User: How does this nanobody sit on its target, an actinomycete plastocyanin?

Target: MSTQHTVLIRNFAFVPNDLVINAGDSVAWTNQDSITHTATSDASPPVWDTGDILPGRTSSPITFQTLGTFPYHCRIHPDMRAGLMVIVSGG

Starting nanobody: QVQLVESGGGLVQAEGSLRLSCLVSGDFANVFKAGWYRQAPGKQREFVARIGLFGSTEYADSVRGRFTISKDNSKKTLYLQMGSLQPEDTAVYYCRLISLRVYWGQGTQVTVSS

A model of the two together, with the target as the first chain:
């Protein structure tokens, strides 16, 4: 059974900034700031990107299958950084 | 494969100090979350301290101000500096690491005598 997780964006930060999920889970980002943000993978080119998340809006969920730690940031505010950890189910 | 080896436990008098180490061996990224848990006889394993992916720390109320968690990514080592130790801190202390899966160490005994 897969789980959908939520990361909050507030005060120009991702909360939590180091979310752990099981492979197969999904994540959606909810923007609680009054300015637009994104969650964009650090890879070149980005492997995933929520696109713009307007104030008060929640992104479409993204499902993560590949194990690892995936750094990401807000494209608009590059100093807003976080990591997503995708681990083996039940671990 | 990843292995965790705790060290630094032992017998100490109340108000004393100990430094626990958890050496991480094996292939993994230098970026990880980690923590310490403890289990006293007849009790459930409980959270002690954790350090996040970016270095933020969190402590159980019972140890805040007395214990300090840290990590050295280049040495692949997690530390727990324990000060002002009390008999109720007596337990087996386990390190826990999250990378591609959750790993636990074997535990190291800390005994605080009055």
């Amino acid at each position: 059974m897969s789980t959908q997780h939520t990361v909050l964006i507030r005060n120009f930060a991702f909360v939590p900034n180091d979310l752990v999920i099981n492979a197969g889970d999904s994540v959606a980002w909810t923007n609680q700031d009054s300015i637009t943000h994104t969650a964009t993978s650090d890879a070149s080119p980005p492997v995933w990107d929520t696109g713009d998340i307007l104030p008060g809006r929640t992104s479409s969920p993204i499902t993560f299958q590949t194990l690892g730690t995936f750094p990401y940031h807000c494209r608009i505010h590059p100093d807003m950084r976080a990591g997503l950890m995708v681990i083996v189910s039940g671990g | 494969q990843v292995q965790l080896v705790e060290s630094g436990g032992g017998l100490v008098q109340a108000e004393g100090s100990l430094r626990l180490s958890c050496l991480v061996s094996g292939d993994f990224a230098n970026v990880f979350k980690a923590g310490w848990y403890r289990q006293a006889p007849g009790k459930q394993r409980e959270f002690v301290a954790r350090i996040g992916l970016f270095g933020s720390t969190e402590y159980a109320d019972s140890v805040r101000g007395r214990f300090t968690i840290s990590k050295d990514n280049s040495k692949k080592t997690l530390y727990l500096q324990m000060g002002s130790l009390q008999p109720e801190d007596t337990a087996v202390y386990y390190c826990r690491l999250i990378s591609l899966r959750v790993y636990w160490g074997q535990g190291t005994q800390v005994t605080v005598s009055s």

Model: The structures and binding effects are all model predictions, with no assay behind them. Numbering is sequential along each chain, not by antibody convention. In the binder's CDR1, Lys33 forms a salt bridge with target Asp18. In CDR2, Leu53 hydrogen-bonds to Asp18 through its backbone and rests against target Thr69, Gly83 and Met85, while Phe54 covers target Asn17, Ala82 and Gly83. CDR3 lays Ile98 over target Val20, Met85 and Ile87, and Leu100 against target Leu67.

User: Does binding go down if the first step changes binder Phe54 to Ile and Val102 to Leu?

Model: Yes, predicted binding falls sharply. No reliable pose emerges, so the new contacts are unknown. Losing the ring over target Gly83 may matter, but position 102, beside target Gly91, changes too. The starting design remains the parent, the best so far, on which each step builds.

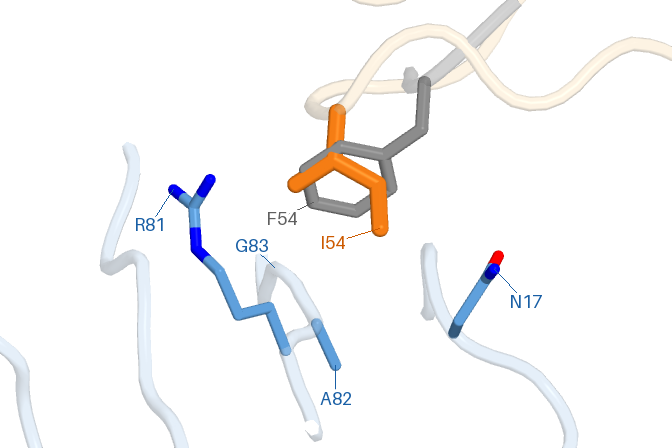
Binder Phe54 to Ile near target Asn17, Ala82 and Gly83, with the old side chain gray, the new one orange and target residues blue. Only one of the repeated predictions is pictured each time, with dashes for its possible hydrogen bonds; the description keeps to bonds found in a majority of the models.

User: What's the verdict on Gly52 to Lys with Leu53 to Arg?

Model: Unfavorable: much weaker predicted binding, with no dependable pose. Two long, charged side chains may fit poorly where leucine meets target Thr69 and Met85.

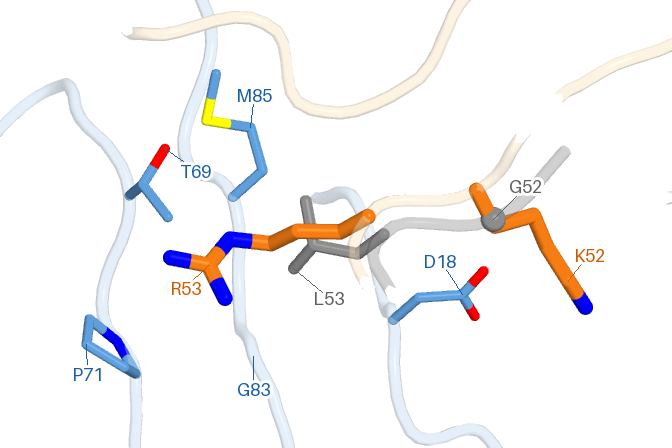
Leu53 to Arg and Gly52 to Lys, with target Asp18, Thr69 and Met85.

User: Is Ser99 to Thr with Val102 to Pro an upgrade or a downgrade?

Model: A large predicted downgrade. The original residues graze target Met85 and Ile87 and touch Gly91, but the variant cannot be placed confidently. Proline may distort the CDR3 backbone, though neither substitution is tested alone.

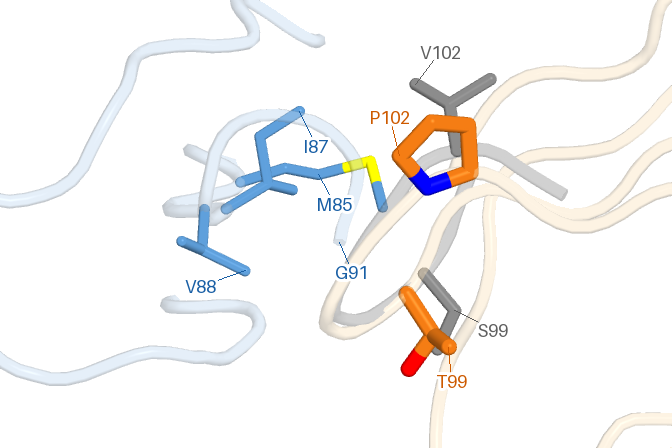
Val102 to Pro and Ser99 to Thr, with target Met85, Ile87 and Gly91.

User: Are Phe54 to Asp and Val102 to His likely to make the binder stickier?

Model: No, it is predicted to be far less sticky, and its placement is uncertain. Trading an aromatic surface for a negative charge near target Asn17 and Ala82 could be costly, and histidine may contribute.

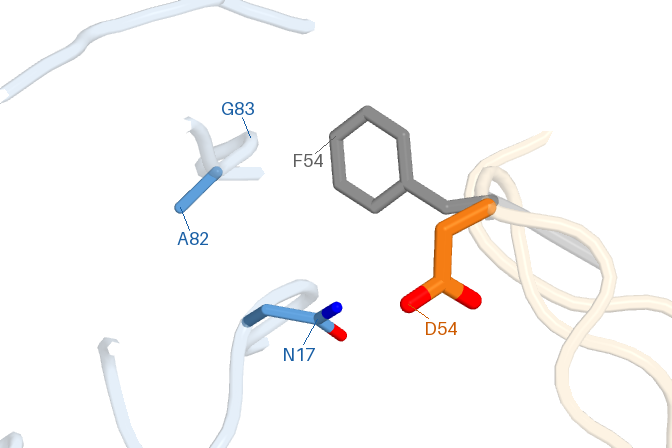
Phe54 to Asp, laid onto the parent's pose, with target Asn17, Ala82 and Gly83.

User: Are Val31 to Met and Lys33 to Trp tolerated without loss of affinity?

Model: No, much of the predicted affinity is lost. There is no trustworthy pose to inspect, but tryptophan cannot replace lysine's salt bridge to target Asp18, which is one plausible cause.

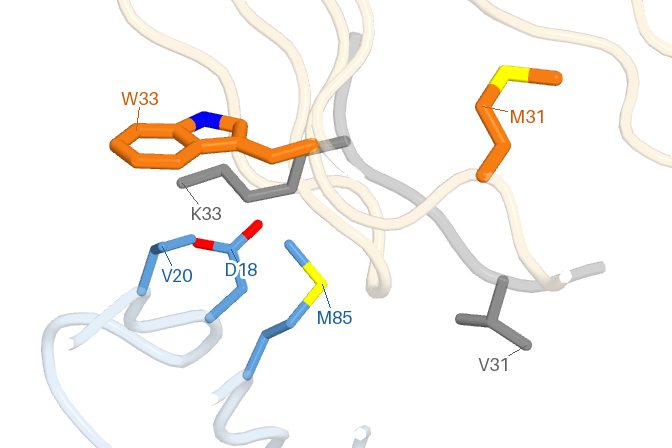
Lys33 to Trp and Val31 to Met, with target Asp18, Val20 and Met85.

User: Do Val31 to Asp and Ser56 to Gln leave binding intact?

Model: Yes, and predicted binding improves. Asp31 settles against target Thr69, which valine only brushes. Gln56 hydrogen-bonds to target Asn17 and Asp18, apparently spanning a gap too wide for serine. Either gain could outweigh binder Ile98 losing contact with target Met85. This becomes the parent.

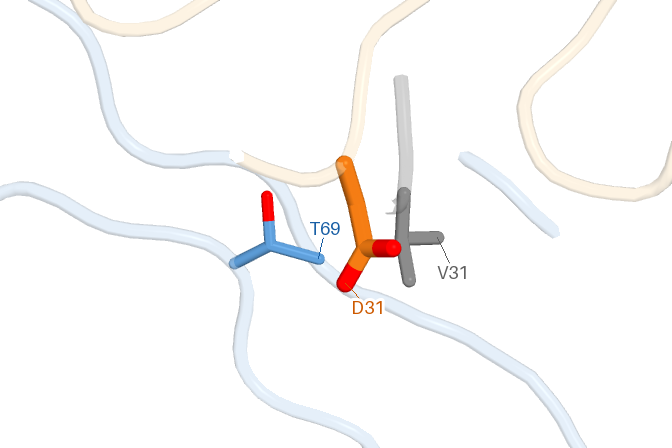
Val31 to Asp, with target Thr69.

User: Does binding drop with Lys33 to Ile and Gln56 to Asn?

Model: Yes, computed binding drops. Ile33 still touches target Asp18 and Met85 but makes neither the salt bridge nor lysine's hydrogen bond to the Asp18 backbone. The shorter Asn56 loses both of glutamine's hydrogen bonds. Packing alone seems a poor replacement for these polar links.

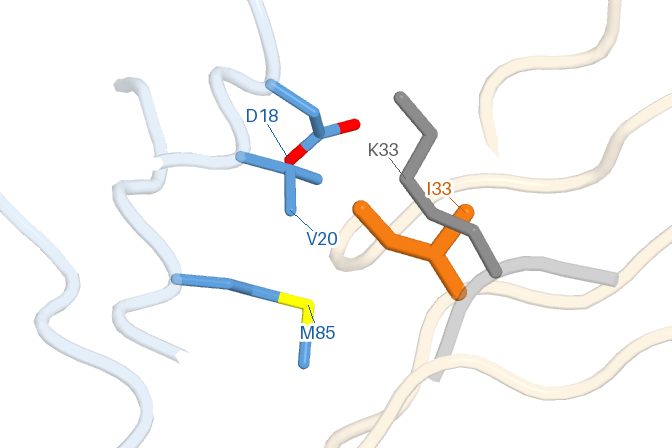
Lys33 to Ile, with target Asp18, Val20 and Met85.

User: What's the verdict on Ile98 to Trp with Leu100 to Tyr?

Model: Unfavorable: weaker modelled binding. Trp98 keeps target Val20 but loses Ile87. Tyr100 shifts from target Leu67 to Gly68, retaining a backbone hydrogen bond with Val88. Bulky rings appear to fit this hydrophobic patch less well than branched aliphatic side chains.

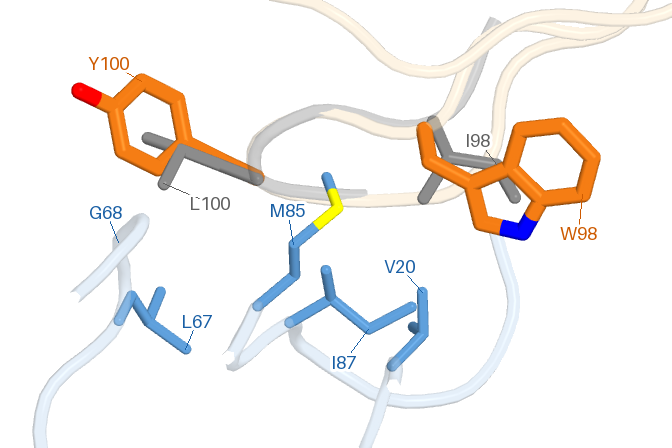
Leu100 to Tyr and Ile98 to Trp, with target Val20, Leu67, Gly68 and Ile87.

User: Upgrade or downgrade for Phe32 to Met with Phe54 to Thr?

Model: A steep predicted downgrade, leaving no convincing pose. Phe32 only skims target Met85, whereas Phe54 lies against target Asn17 and Ala82. Another setback on replacing Phe54 suggests its ring matters, though Phe32 could be supporting its own loop.

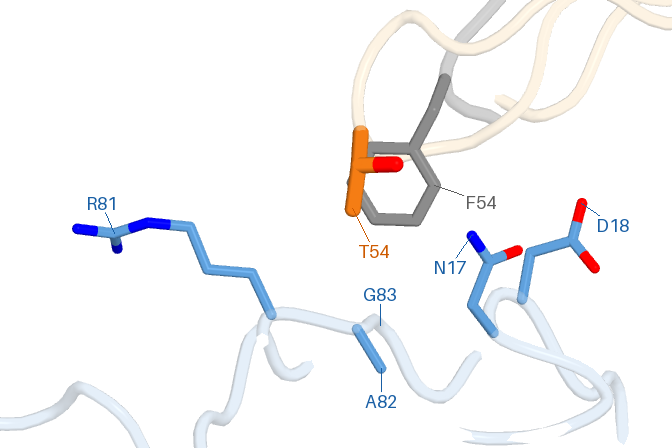
Phe54 to Thr, with target Asn17, Ala82 and Gly83.

User: Would Gly52 to Asn and Leu53 to Val make it stickier?

Model: No, it is expected to be much less sticky. Asn52 gains contact with target Asp18, but Val53 keeps only a faint touch on target Met85, and binder positions 53 and 56 both lose their hydrogen bonds to Asp18. Valine may be too short, or asparagine may displace the loop.

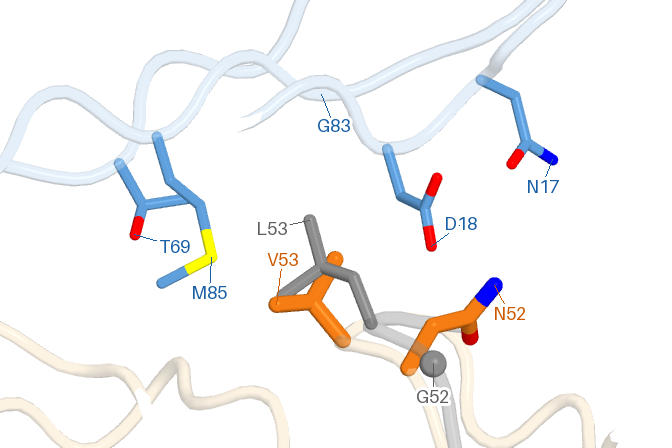
Leu53 to Val and Gly52 to Asn, with target Asp18, Thr69 and Met85.

User: Does the binder tolerate Thr57 to Leu and Val102 to Ile?

Model: Yes, and predicted affinity even improves. The parent's Val102 hardly reaches target Ile87, while Ile102 rests on both Ile87 and Gly91, so the extra carbon plausibly helps. Position 57 has no lasting target contact before or after, but could act indirectly. Both substitutions join the parent.

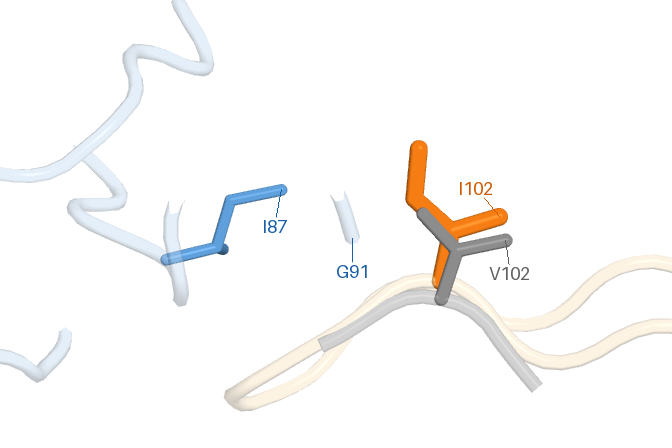
Val102 to Ile, with target Ile87 and Gly91.

User: Do Ser99 to Arg and Ile102 to Arg leave binding intact?

Model: Yes, predicted binding is essentially untouched. Arg99 gives up serine's faint contacts. Arg102 still meets target Ile87 and Gly91, perhaps through its hydrocarbon stem, and adds a hydrogen bond to the Gly91 backbone. With no clear gain, the parent stays.

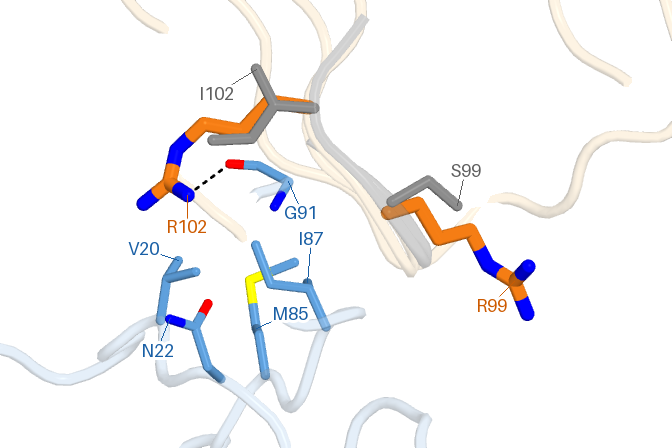
Ile102 to Arg and Ser99 to Arg, with target Met85, Ile87 and Gly91.

User: Does binding go down after Leu53 to Gln and Leu100 to Val?

Model: Yes, steeply in the prediction, and no reliable pose remains. Glutamine brings a polar amide where leucine meets target Met85, and valine shortens the reach toward target Leu67. Either could be responsible.

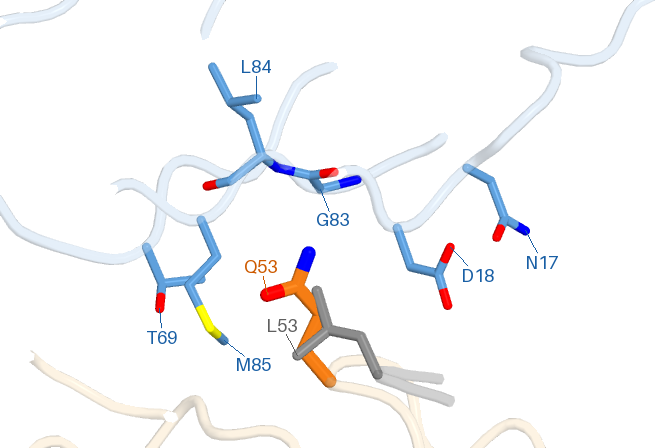
Leu53 to Gln, with target Asp18, Thr69, Gly83 and Met85.

User: What's the verdict on Gly52 to Asp with Ser99 to Arg?

Model: Unfavorable: weaker computed binding. Asp52 only grazes target Asn17 and Asp18, and Arg99 makes no steady contact. Binder Lys33 loses its hydrogen bond to the Asp18 backbone, and binder Gln56 its bond to Asn17. Since Arg99 also appears in a neutral pair, the likelier cause is an acid placed beside the acidic Asp18.

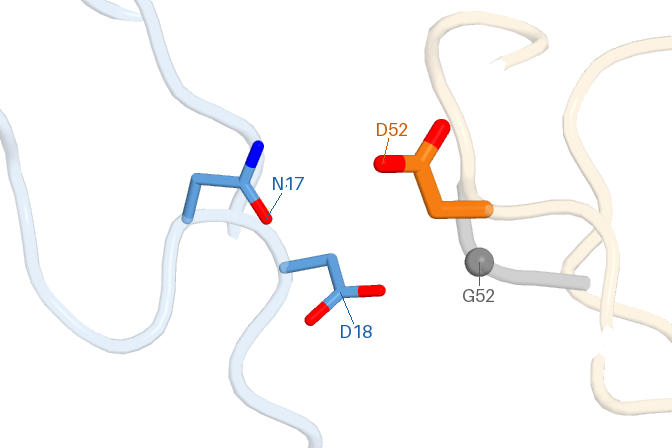
Gly52 to Asp, with target Asn17 and Asp18.

User: Is Ala29 to Pro with Ala34 to Ile an upgrade or a downgrade?

Model: A predicted upgrade, and the new parent. Neither position steadily touches the target before or after, so contacts do not explain it. Proline might stiffen CDR1, or isoleucine might improve packing inside the binder.

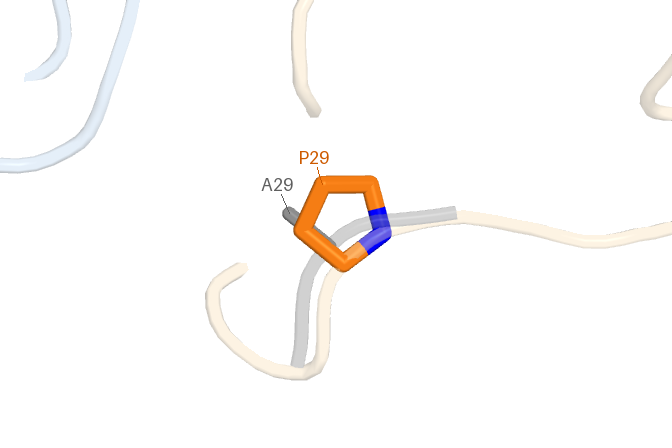
Ala29 to Pro, with no target residue close enough to draw.

User: Are Asp31 to Leu and Lys33 to Arg likely to make it stickier?

Model: No, far less sticky in the model. Leu31 adds target Pro71 to the Thr69 contact. Arg33 keeps the salt bridge to target Asp18 but loses the packing against it and the hydrogen bond to its backbone. Positive charge alone may not suffice, although removing Asp31 could also hurt.

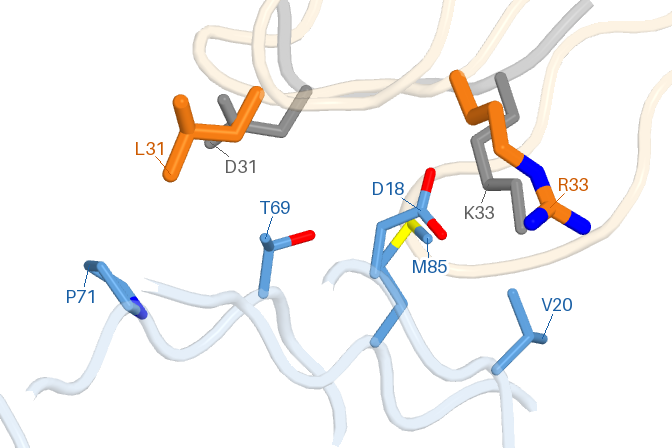
Lys33 to Arg and Asp31 to Leu, with target Asp18, Thr69, Pro71 and Met85.

User: Which design comes out best overall?

Model: The one carrying Ala29 to Pro, Val31 to Asp, Ala34 to Ile, Ser56 to Gln, Thr57 to Leu and Val102 to Ile. It is predicted to bind far better than the start, with a confidently modelled interface.

Its sequence: QVQLVESGGGLVQAEGSLRLSCLVSGDFPNDFKIGWYRQAPGKQREFVARIGLFGQLEYADSVRGRFTISKDNSKKTLYLQMGSLQPEDTAVYYCRLISLRIYWGQGTQVTVSS

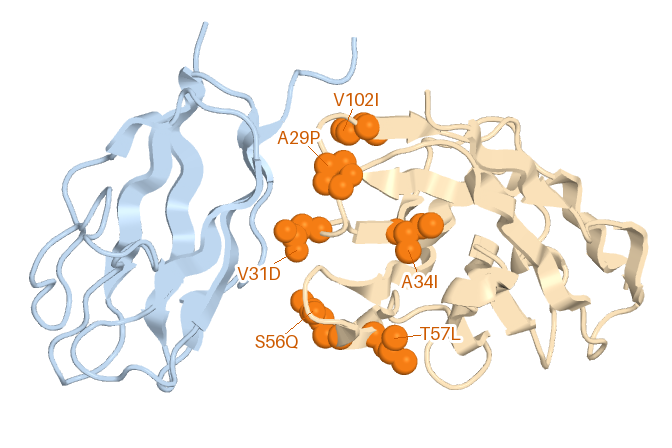
The whole final complex, target pale blue and binder pale orange, with side chains that differ from the start as orange spheres.

User: What does this target want from a binder?

Model: The predictions favor polar partners for target Asn17 and Asp18, flanked by hydrophobic packing. On the binder, that means Lys33 for the salt bridge and hydrogen bond, Gln56 for its long amide, Leu53 against target Thr69 and Met85, and the Phe54 ring over target Asn17 and Ala82. In CDR3, they favor aliphatic Ile98 and Leu100 on target Val20, Ile87 and Leu67, plus a side chain at 102 that reaches Ile87. Binder Asp31, Pro29, Ile34 and Leu57 also accompany gains.

They disfavor replacing Lys33 or Phe54, adding a side chain at Gly52, making position 53 shorter or polar, and putting large rings at 98 and 100. Because every step pairs two substitutions, each single-position preference remains an inference.